# Fitting a helical minibinder to a charged, uneven surface

Charged side chains, exposed backbone and small nonpolar patches lie side by side at this site. A binder has to make up for the water it strips from the polar groups while fitting closely against the nonpolar ones. The target is a carboxymuconolactone decarboxylase-like domain-containing protein from leotiomyceta, and the binder has 64 residues, arranged as two helices joined by a loop. All structures and binding outcomes here are computed, not measured.

Target sequence: MTVKTLRGSQHLASIVTPSRYQRLALHASPSLPSKDGTSIKPDPEASARAELGSKMAKEFFGEEILADIRGQSREDLPSRIASEYVNETCFASYARPHLEFRERSLLNIAMLIALNRSNELRLHIRAALYNGLSREQICEACRHAMVYCGVPAGRTALLVASDVFAELDAKKSS

Starting binder sequence: MDLEKDPEYRALRREVRSEQQKIYRNAFLAAGLDPDDVEVWAKYYDEFLEDIDAIAEARWRAAQ

Predicted complex (target, then binder):
């Protein structure tokens, strides 16, 4: 059975009804005061971006990768700072339009190869697969990086990709 | 859920997400909101995700 889409006119009407437009227009306001009311938050806009970033990280990584990231973190001040600030700054920016997660993954892979960040590269190759890039596309990105970053950097990236693919294949076998 | 592990469902959901992003962008513009503003997206992101899930699940069910 092939995947079928709903008709565009029915779909559009259900999503963009006058009441939804009215709600969007009525809620075009600046940041609101803290919703919990029980604690003082240092900066409401930073808290809202961190909360958005947490949702974006879940969308970008999925639960399995995110659980692995959390399992490698400590429950201490440095780890809380890193997690909160990454959500506030990095993943909140993923809500911006114009680049889909798949395209952001290609950019991330390219930049991490250039910066020689193999630990982060491993993570983002997993995310690229989760977000719909094929193994062939990931390998092509690494090959392309040889042109701009040099053969050693691209070769290292291919070895990292090989390790990730082997790890995923081992999980499928178990 | 089991659906999030299904590669075909994930591909379908990514397609729906791309479509919904364009729809929400246009709705923001029509309401005089800046679709390049992260705070606009932050305000409506829960509704955006709910719409994606509802539509993707409906399309998945119809295709089964």
């Amino acid at each position: 059975m092939t995947v079928k889409t709903l008709r565009g006119s029915q779909h559009l009407a259900s999503i963009v009804t006058p009441s939804r437009y009215q709600r969007l227009a009525l809620h075009a306001s600046p940041s609101l005061p803290s919703k919990d009311g029980t604690s003082i938050k240092p900066d409401p806009e930073a808290s809202a971006r961190a909360e958005l970033g947490s949702k974006m990280a879940k969308e970008f990584f999925g639960e399995e990768i995110l659980a692995d990231i959390r399992g490698q973190s400590r429950e201490d001040l440095p780890s809380r700072i890193a997690s909160e600030y990454v959500n506030e700054t990095c993943f909140a920016s993923y809500a911006r339009p114009h680049l889909e997660f798949r395209e952001r993954s290609l950019l991330n892979i390219a930049m991490l190869i250039a910066l020689n960040r193999s630990n982060e590269l491993r993570l983002h190759i997993r995310a690229a697969l989760y977000n719909g890039l094929s193994r062939e596309q990931i390998c092509e990105a690494c090959r392309h990086a040889m042109v701009y970053c040099g053969v050693p950097a691209g070769r290292t990236a291919l070895l990292v990709a090989s390790d990730v693919f082997a790890e995923l294949d081992a999980k499928k076998s178990s | 859920m089991d659906l999030e592990k299904d590669p075909e469902y994930r591909a379908l959901r990514r397609e729906v997400r791309s479509e919904q992003q364009k729809i929400y962008r246009n709705a923001f513009l029509a309401a005089g909101l800046d679709p390049d503003d992260v705070e606009v997206w932050a305000k409506y992101y829960d509704e955006f995700l709910e719409d994606i899930d509802a539509i993707a699940e409906a399309r998945w069910r119809a295709a089964q």

Each variant makes one mutation in the incumbent, the best binder design so far, and is compared with it.

## The connecting loop and the second helix

What does L33F do in the binder's loop, where leucine rests against target A28?

Prediction: The variant is expected to bind about as well as the starting design, which remains the incumbent. F33 finds no lasting partner, and the binder shifts. Binder D36 now meets target P97, while binder E47 loses its salt bridge to target R20, so gains and losses may roughly cancel.

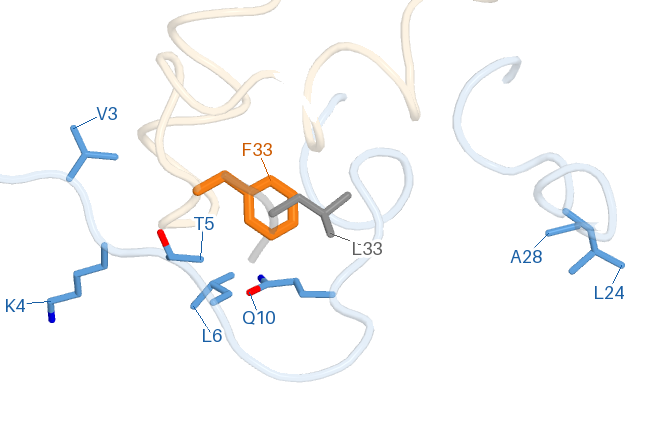
L33F, with the old side chain in gray, the new one in orange and target residues, including L24 and A28, in blue. These views use one predicted model apiece and draw its polar contacts as dashes; the text follows the consensus of the predictions, so the two can differ.

Binder D46, on the second helix, forms a salt bridge with target K55. How does D46W fare?

Prediction: This is expected to be a weaker binder. The complex cannot be modelled reliably, so the tryptophan's contacts are unknown. Trading a charge pair for a bulky neutral ring is a plausible cause.

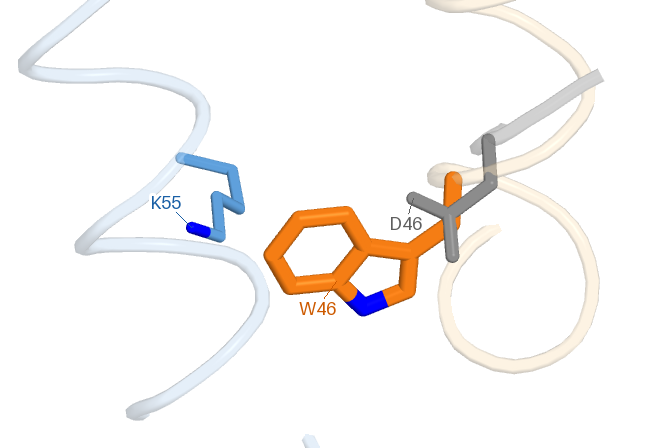
D46W beside target K55.

In the loop, binder D36 makes a backbone hydrogen bond to target R96 and also hydrogen-bonds to target H98. What follows from D36Y?

Prediction: A stronger binder is expected, and it becomes the incumbent. Y36 keeps both bonds and lies against target R96, P97 and H98. As the binder repositions, its R10 and W41 gain hydrogen bonds to the backbone of target Y130 and A95, respectively. Tyrosine probably suits this target loop because it adds a broad packing surface while still bonding.

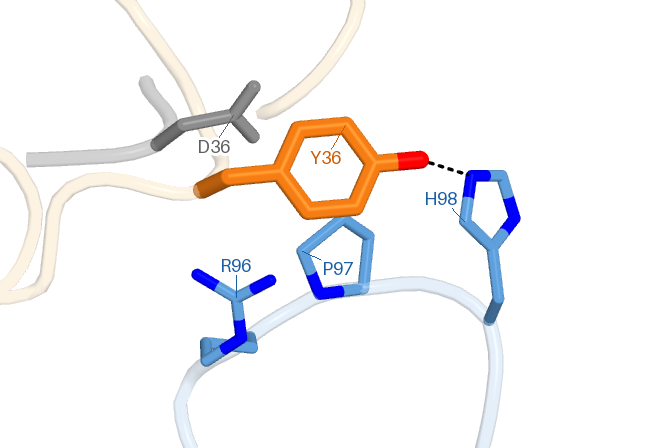
D36Y with target R96, P97 and H98.

## Contacts along both helices

On the first helix, binder R10 leans on target Y130 and hydrogen-bonds to its backbone. What happens with R10E?

Prediction: The variant is expected to be a weaker binder. E10 only grazes target Y130, although binder Q21 gains a hydrogen bond to the backbone of target A95. Glutamate likely lacks the reach and the hydrogen-bond donors that arginine uses here.

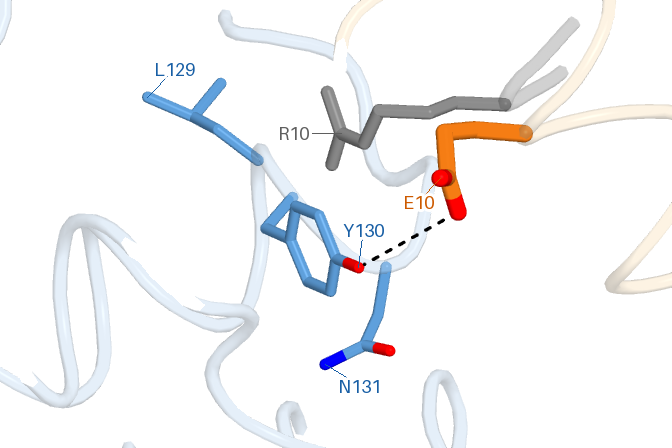
R10E near target L129, Y130 and N131.

Binder K43, on the second helix, has no consistent partner in this incumbent. What does K43H change?

Prediction: Binding is expected to weaken. H43 touches target L24, but the binder moves and its W41 loses the hydrogen bond to the backbone of target A95. That rearrangement may cost more than the new contact provides.

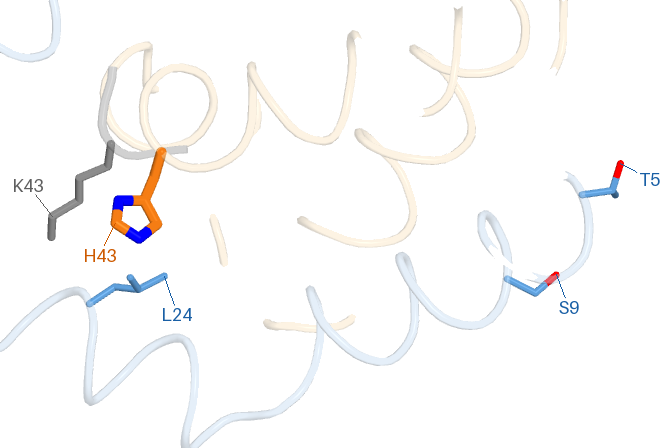
K43H with target T5, S9 and L24.

## Around the target's proline and histidine

Binder R25, on the first helix, sits against target P97. How does R25Y compare?

Prediction: This variant is expected to be a stronger binder, so the incumbent now carries R25Y+D36Y. In an adjusted pose, Y25 covers both P97 and H98 of the target. Aromatic rings often pack well against proline and histidine, which may explain the gain.

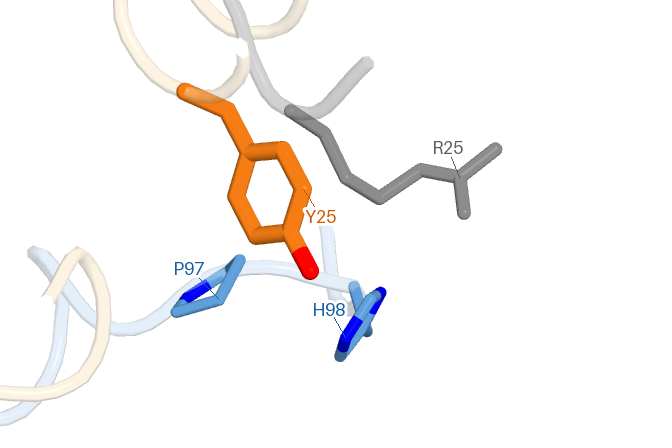
R25Y beside target P97 and H98.

Binder Y36 packs along target R96, P97 and H98, with hydrogen bonds to the first and last. With Y25 present, what does the reversal Y36D do?

Prediction: A weaker binder is expected, and Y36 stays. Aspartate retains both hydrogen bonds but gives up the packing, while binder V38 picks up contact with target R96. This suggests that the ring's surface matters even with another tyrosine on the same target loop.

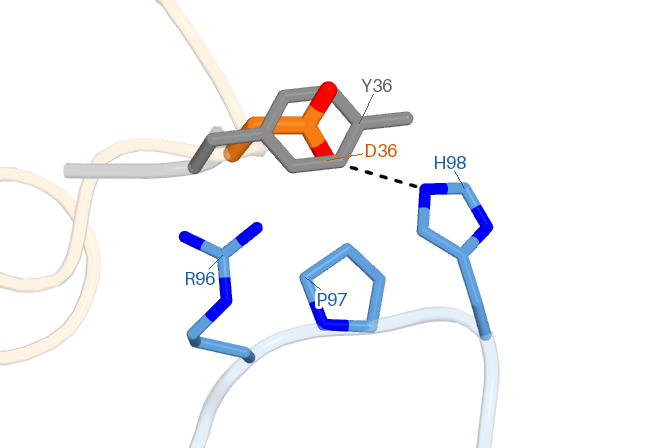
Y36D with target R96, P97 and H98.

## Charged positions on the helices

On the second helix, binder E50 pairs with target R20 in a salt bridge. What is the effect of E50Q?

Prediction: Binding is expected to stay about the same, and the incumbent is kept. The neutral Q50 holds no regular contact with the target. The bridge may be worth little, as is common when water competes for both charges.

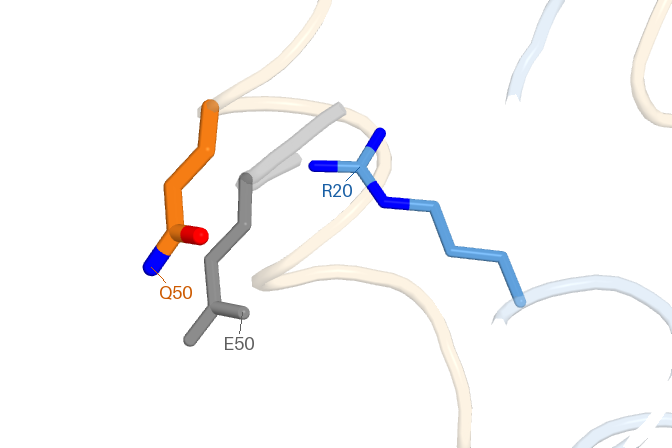
E50Q near target R20.

Binder E19, on the first helix, makes no persistent target contact. What about E19Y?

Prediction: The variant is expected to be a comparable binder and is not carried forward. The pose changes, but Y19 also lacks a stable partner, so its ring apparently adds nothing to the interface.

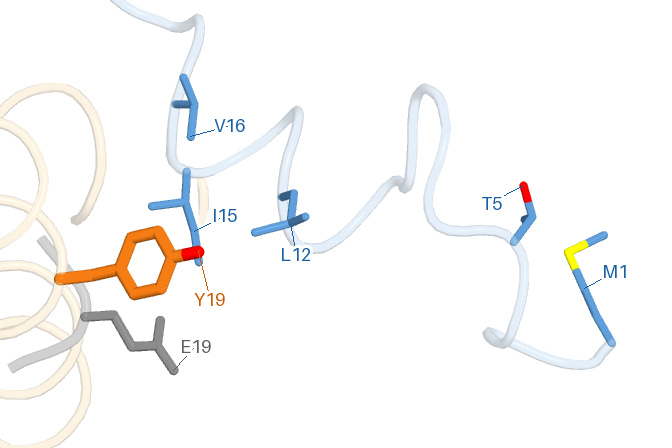
E19Y with target residues including L12, I15 and V16.

Binder R14, on the same helix, hydrogen-bonds to the backbone of target Y130 and rests against target N131. How does R14K fare?

Prediction: This is expected to be a much weaker binder. The binder shifts, yet K14 makes the same contacts, so they do not explain the size of the loss. Arginine's flat guanidinium group may offer a geometry that lysine cannot reproduce.

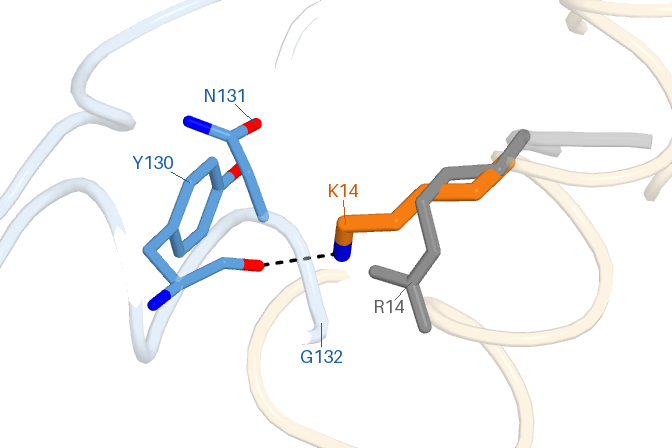
R14K beside target Y130, N131 and G132.

Next door, binder R13 forms a salt bridge with target E59. What comes of R13H?

Prediction: Far weaker binding is expected. H13 has no dependable hold on the target, and the pose moves. Histidine is shorter and mostly uncharged at neutral pH, so it probably cannot sustain the charge pair.

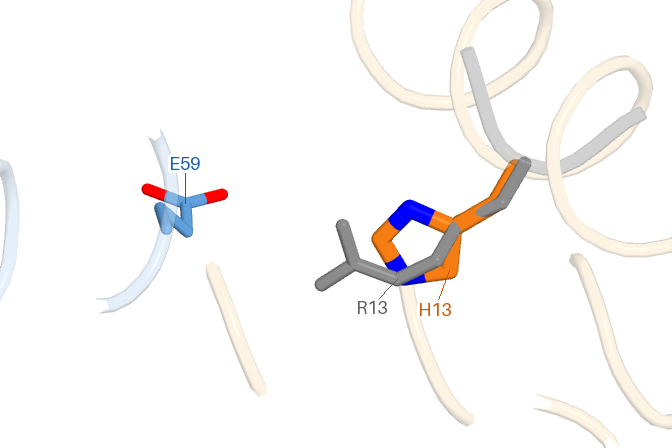
R13H near target E59.

Binder R10 lies against target Y130 in the current incumbent. What does R10K do?

Prediction: The variant is expected to be a weaker binder. K10 scarcely reaches target Y130, and in the altered pose binder R14 gains contact with target G132. Since both lysine and glutamate fall short, arginine's length and shape seem to matter beyond its charge.

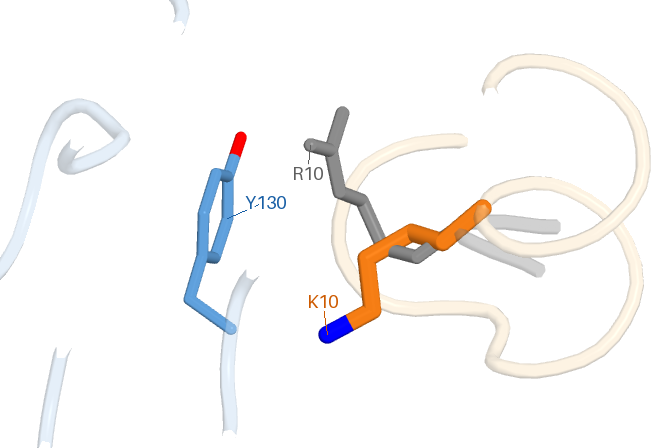
R10K beside target Y130.

## Side chains across the helical surfaces

Binder I23, on the first helix, has no settled contact with the target. How does I23Y compare?

Prediction: Little change in binding is expected, and I23 is retained. The binder repositions without giving Y23 a lasting partner, which suggests that this position contributes little directly.

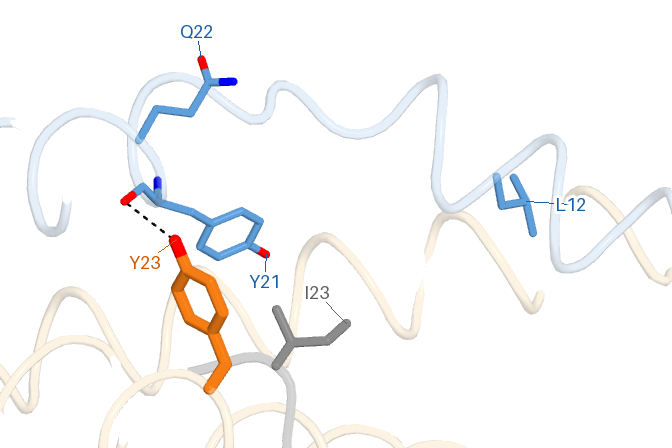
I23Y with target L12, Y21 and Q22.

Early in the second helix, binder E39 packs against target R49 and forms a salt bridge with it. What follows from E39L?

Prediction: A stronger binder is expected, making R25Y+D36Y+E39L the incumbent. L39 nestles against target E45 and R49, while binder A42 loses contact with target A48. Leucine can fit against the carbon stems of both charged residues. It may also relieve repulsion from target E45, which lies close to binder E39 in the starting design.

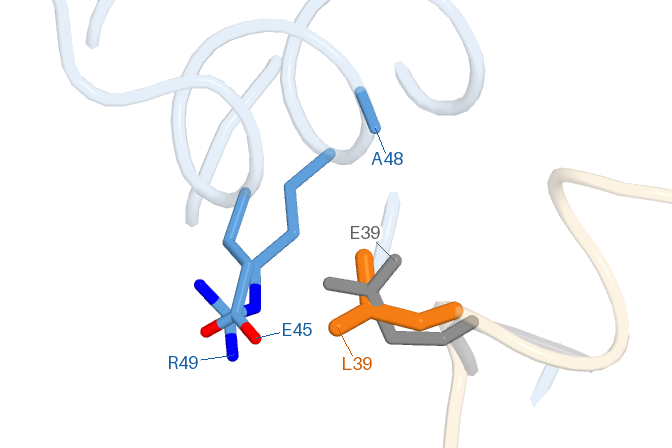
E39L with target E45, A48 and R49.

At the far end of that helix, binder A62 just brushes target K4. What happens with A62H?

Prediction: The variant is expected to bind much like the incumbent and is set aside. H62 has no stable partner, the pose shifts, and binder Y44 loses contact with target L24. The position is probably too peripheral to matter much.

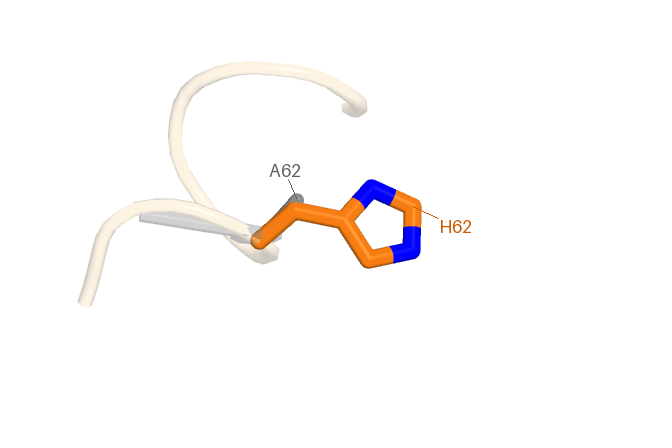
A62H, with the old binder laid onto the new pose and no target residue close enough to draw.

Binder K43 now rests against target H27. What does K43F bring?

Prediction: About equal binding is expected, so K43 stays. F43 packs among target Y21, L24, A25 and A28. The binder shifts, bringing its A27 against target L12 and its F28 and A31 against target V16. These added contacts do not explain the flat outcome. As with histidine here, accommodating a ring may carry an offsetting cost.

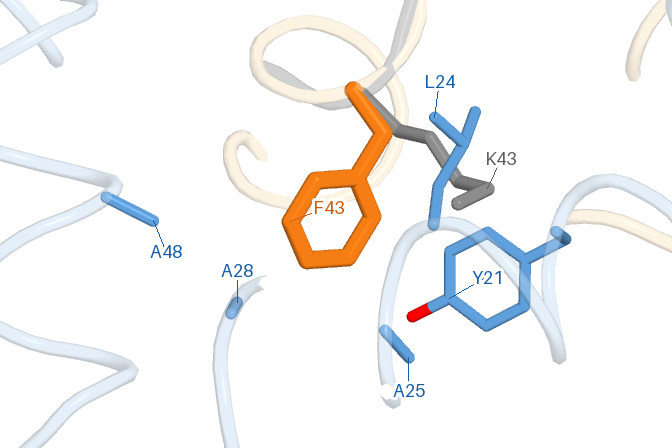
K43F, with the old binder laid onto the new pose, near target residues including Y21, L24, A25 and A28.

On the first helix, binder R17 makes a salt bridge with target E59 and lies against target F101. How does R17Y fare?

Prediction: This is expected to be a weaker binder. Y17 keeps the contact with target F101 but loses the bridge, while binder Y45 gains contact with target E59. Arginine likely fits because it serves an acidic and an aromatic neighbour at once.

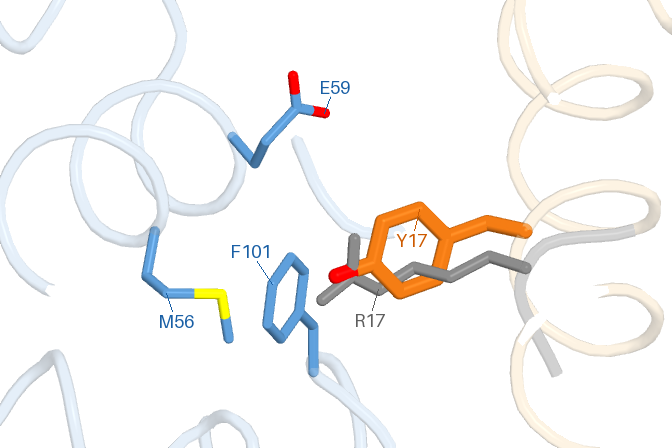
R17Y with target M56, E59 and F101.

## The interface as a whole

The best design carries R25Y+D36Y+E39L. It is expected to be a much stronger binder than the starting design, and its interface is modelled with confidence.

Final binder sequence: MDLEKDPEYRALRREVRSEQQKIYYNAFLAAGLDPYDVLVWAKYYDEFLEDIDAIAEARWRAAQ

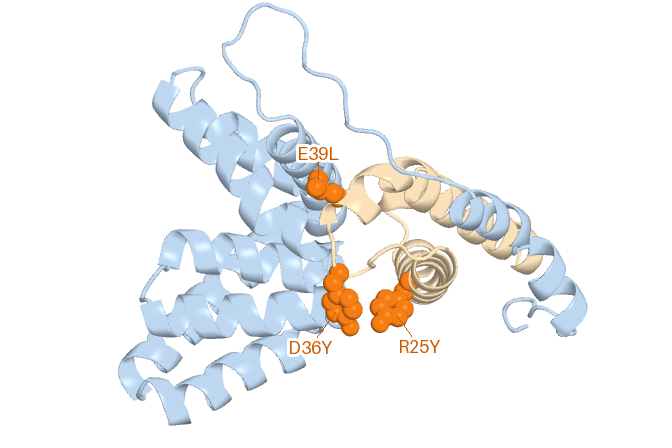
The final complex, with the target in pale blue, the binder in pale orange and the side chains of R25Y+D36Y+E39L as orange spheres.

On the binder's first helix, the predictions favor arginines: R10 and R14 at target Y130 and N131, and R13 and R17 at target E59. The largest predicted losses come from R13H and R14K, and lysine does not stand in for arginine at either 10 or 14.

Against the target loop from R96 to H98, they favor tyrosine at binder positions 25 and 36, adding ring packing while position 36 keeps its hydrogen bonds. On the second helix, they favor nonpolar leucine at 39, against the opposite charges of target E45 and R49, and aspartate over tryptophan at 46, facing target K55.

The predictions argue against replacing those arginines, putting an acid at binder position 36 or 39, or introducing histidine at 43. They show no clear benefit from the rings tried at 19, 23, 33 and 62, or from phenylalanine at 43 despite its extra contacts. Added bulk is favored where it builds on an existing fit, above all around target P97 and H98.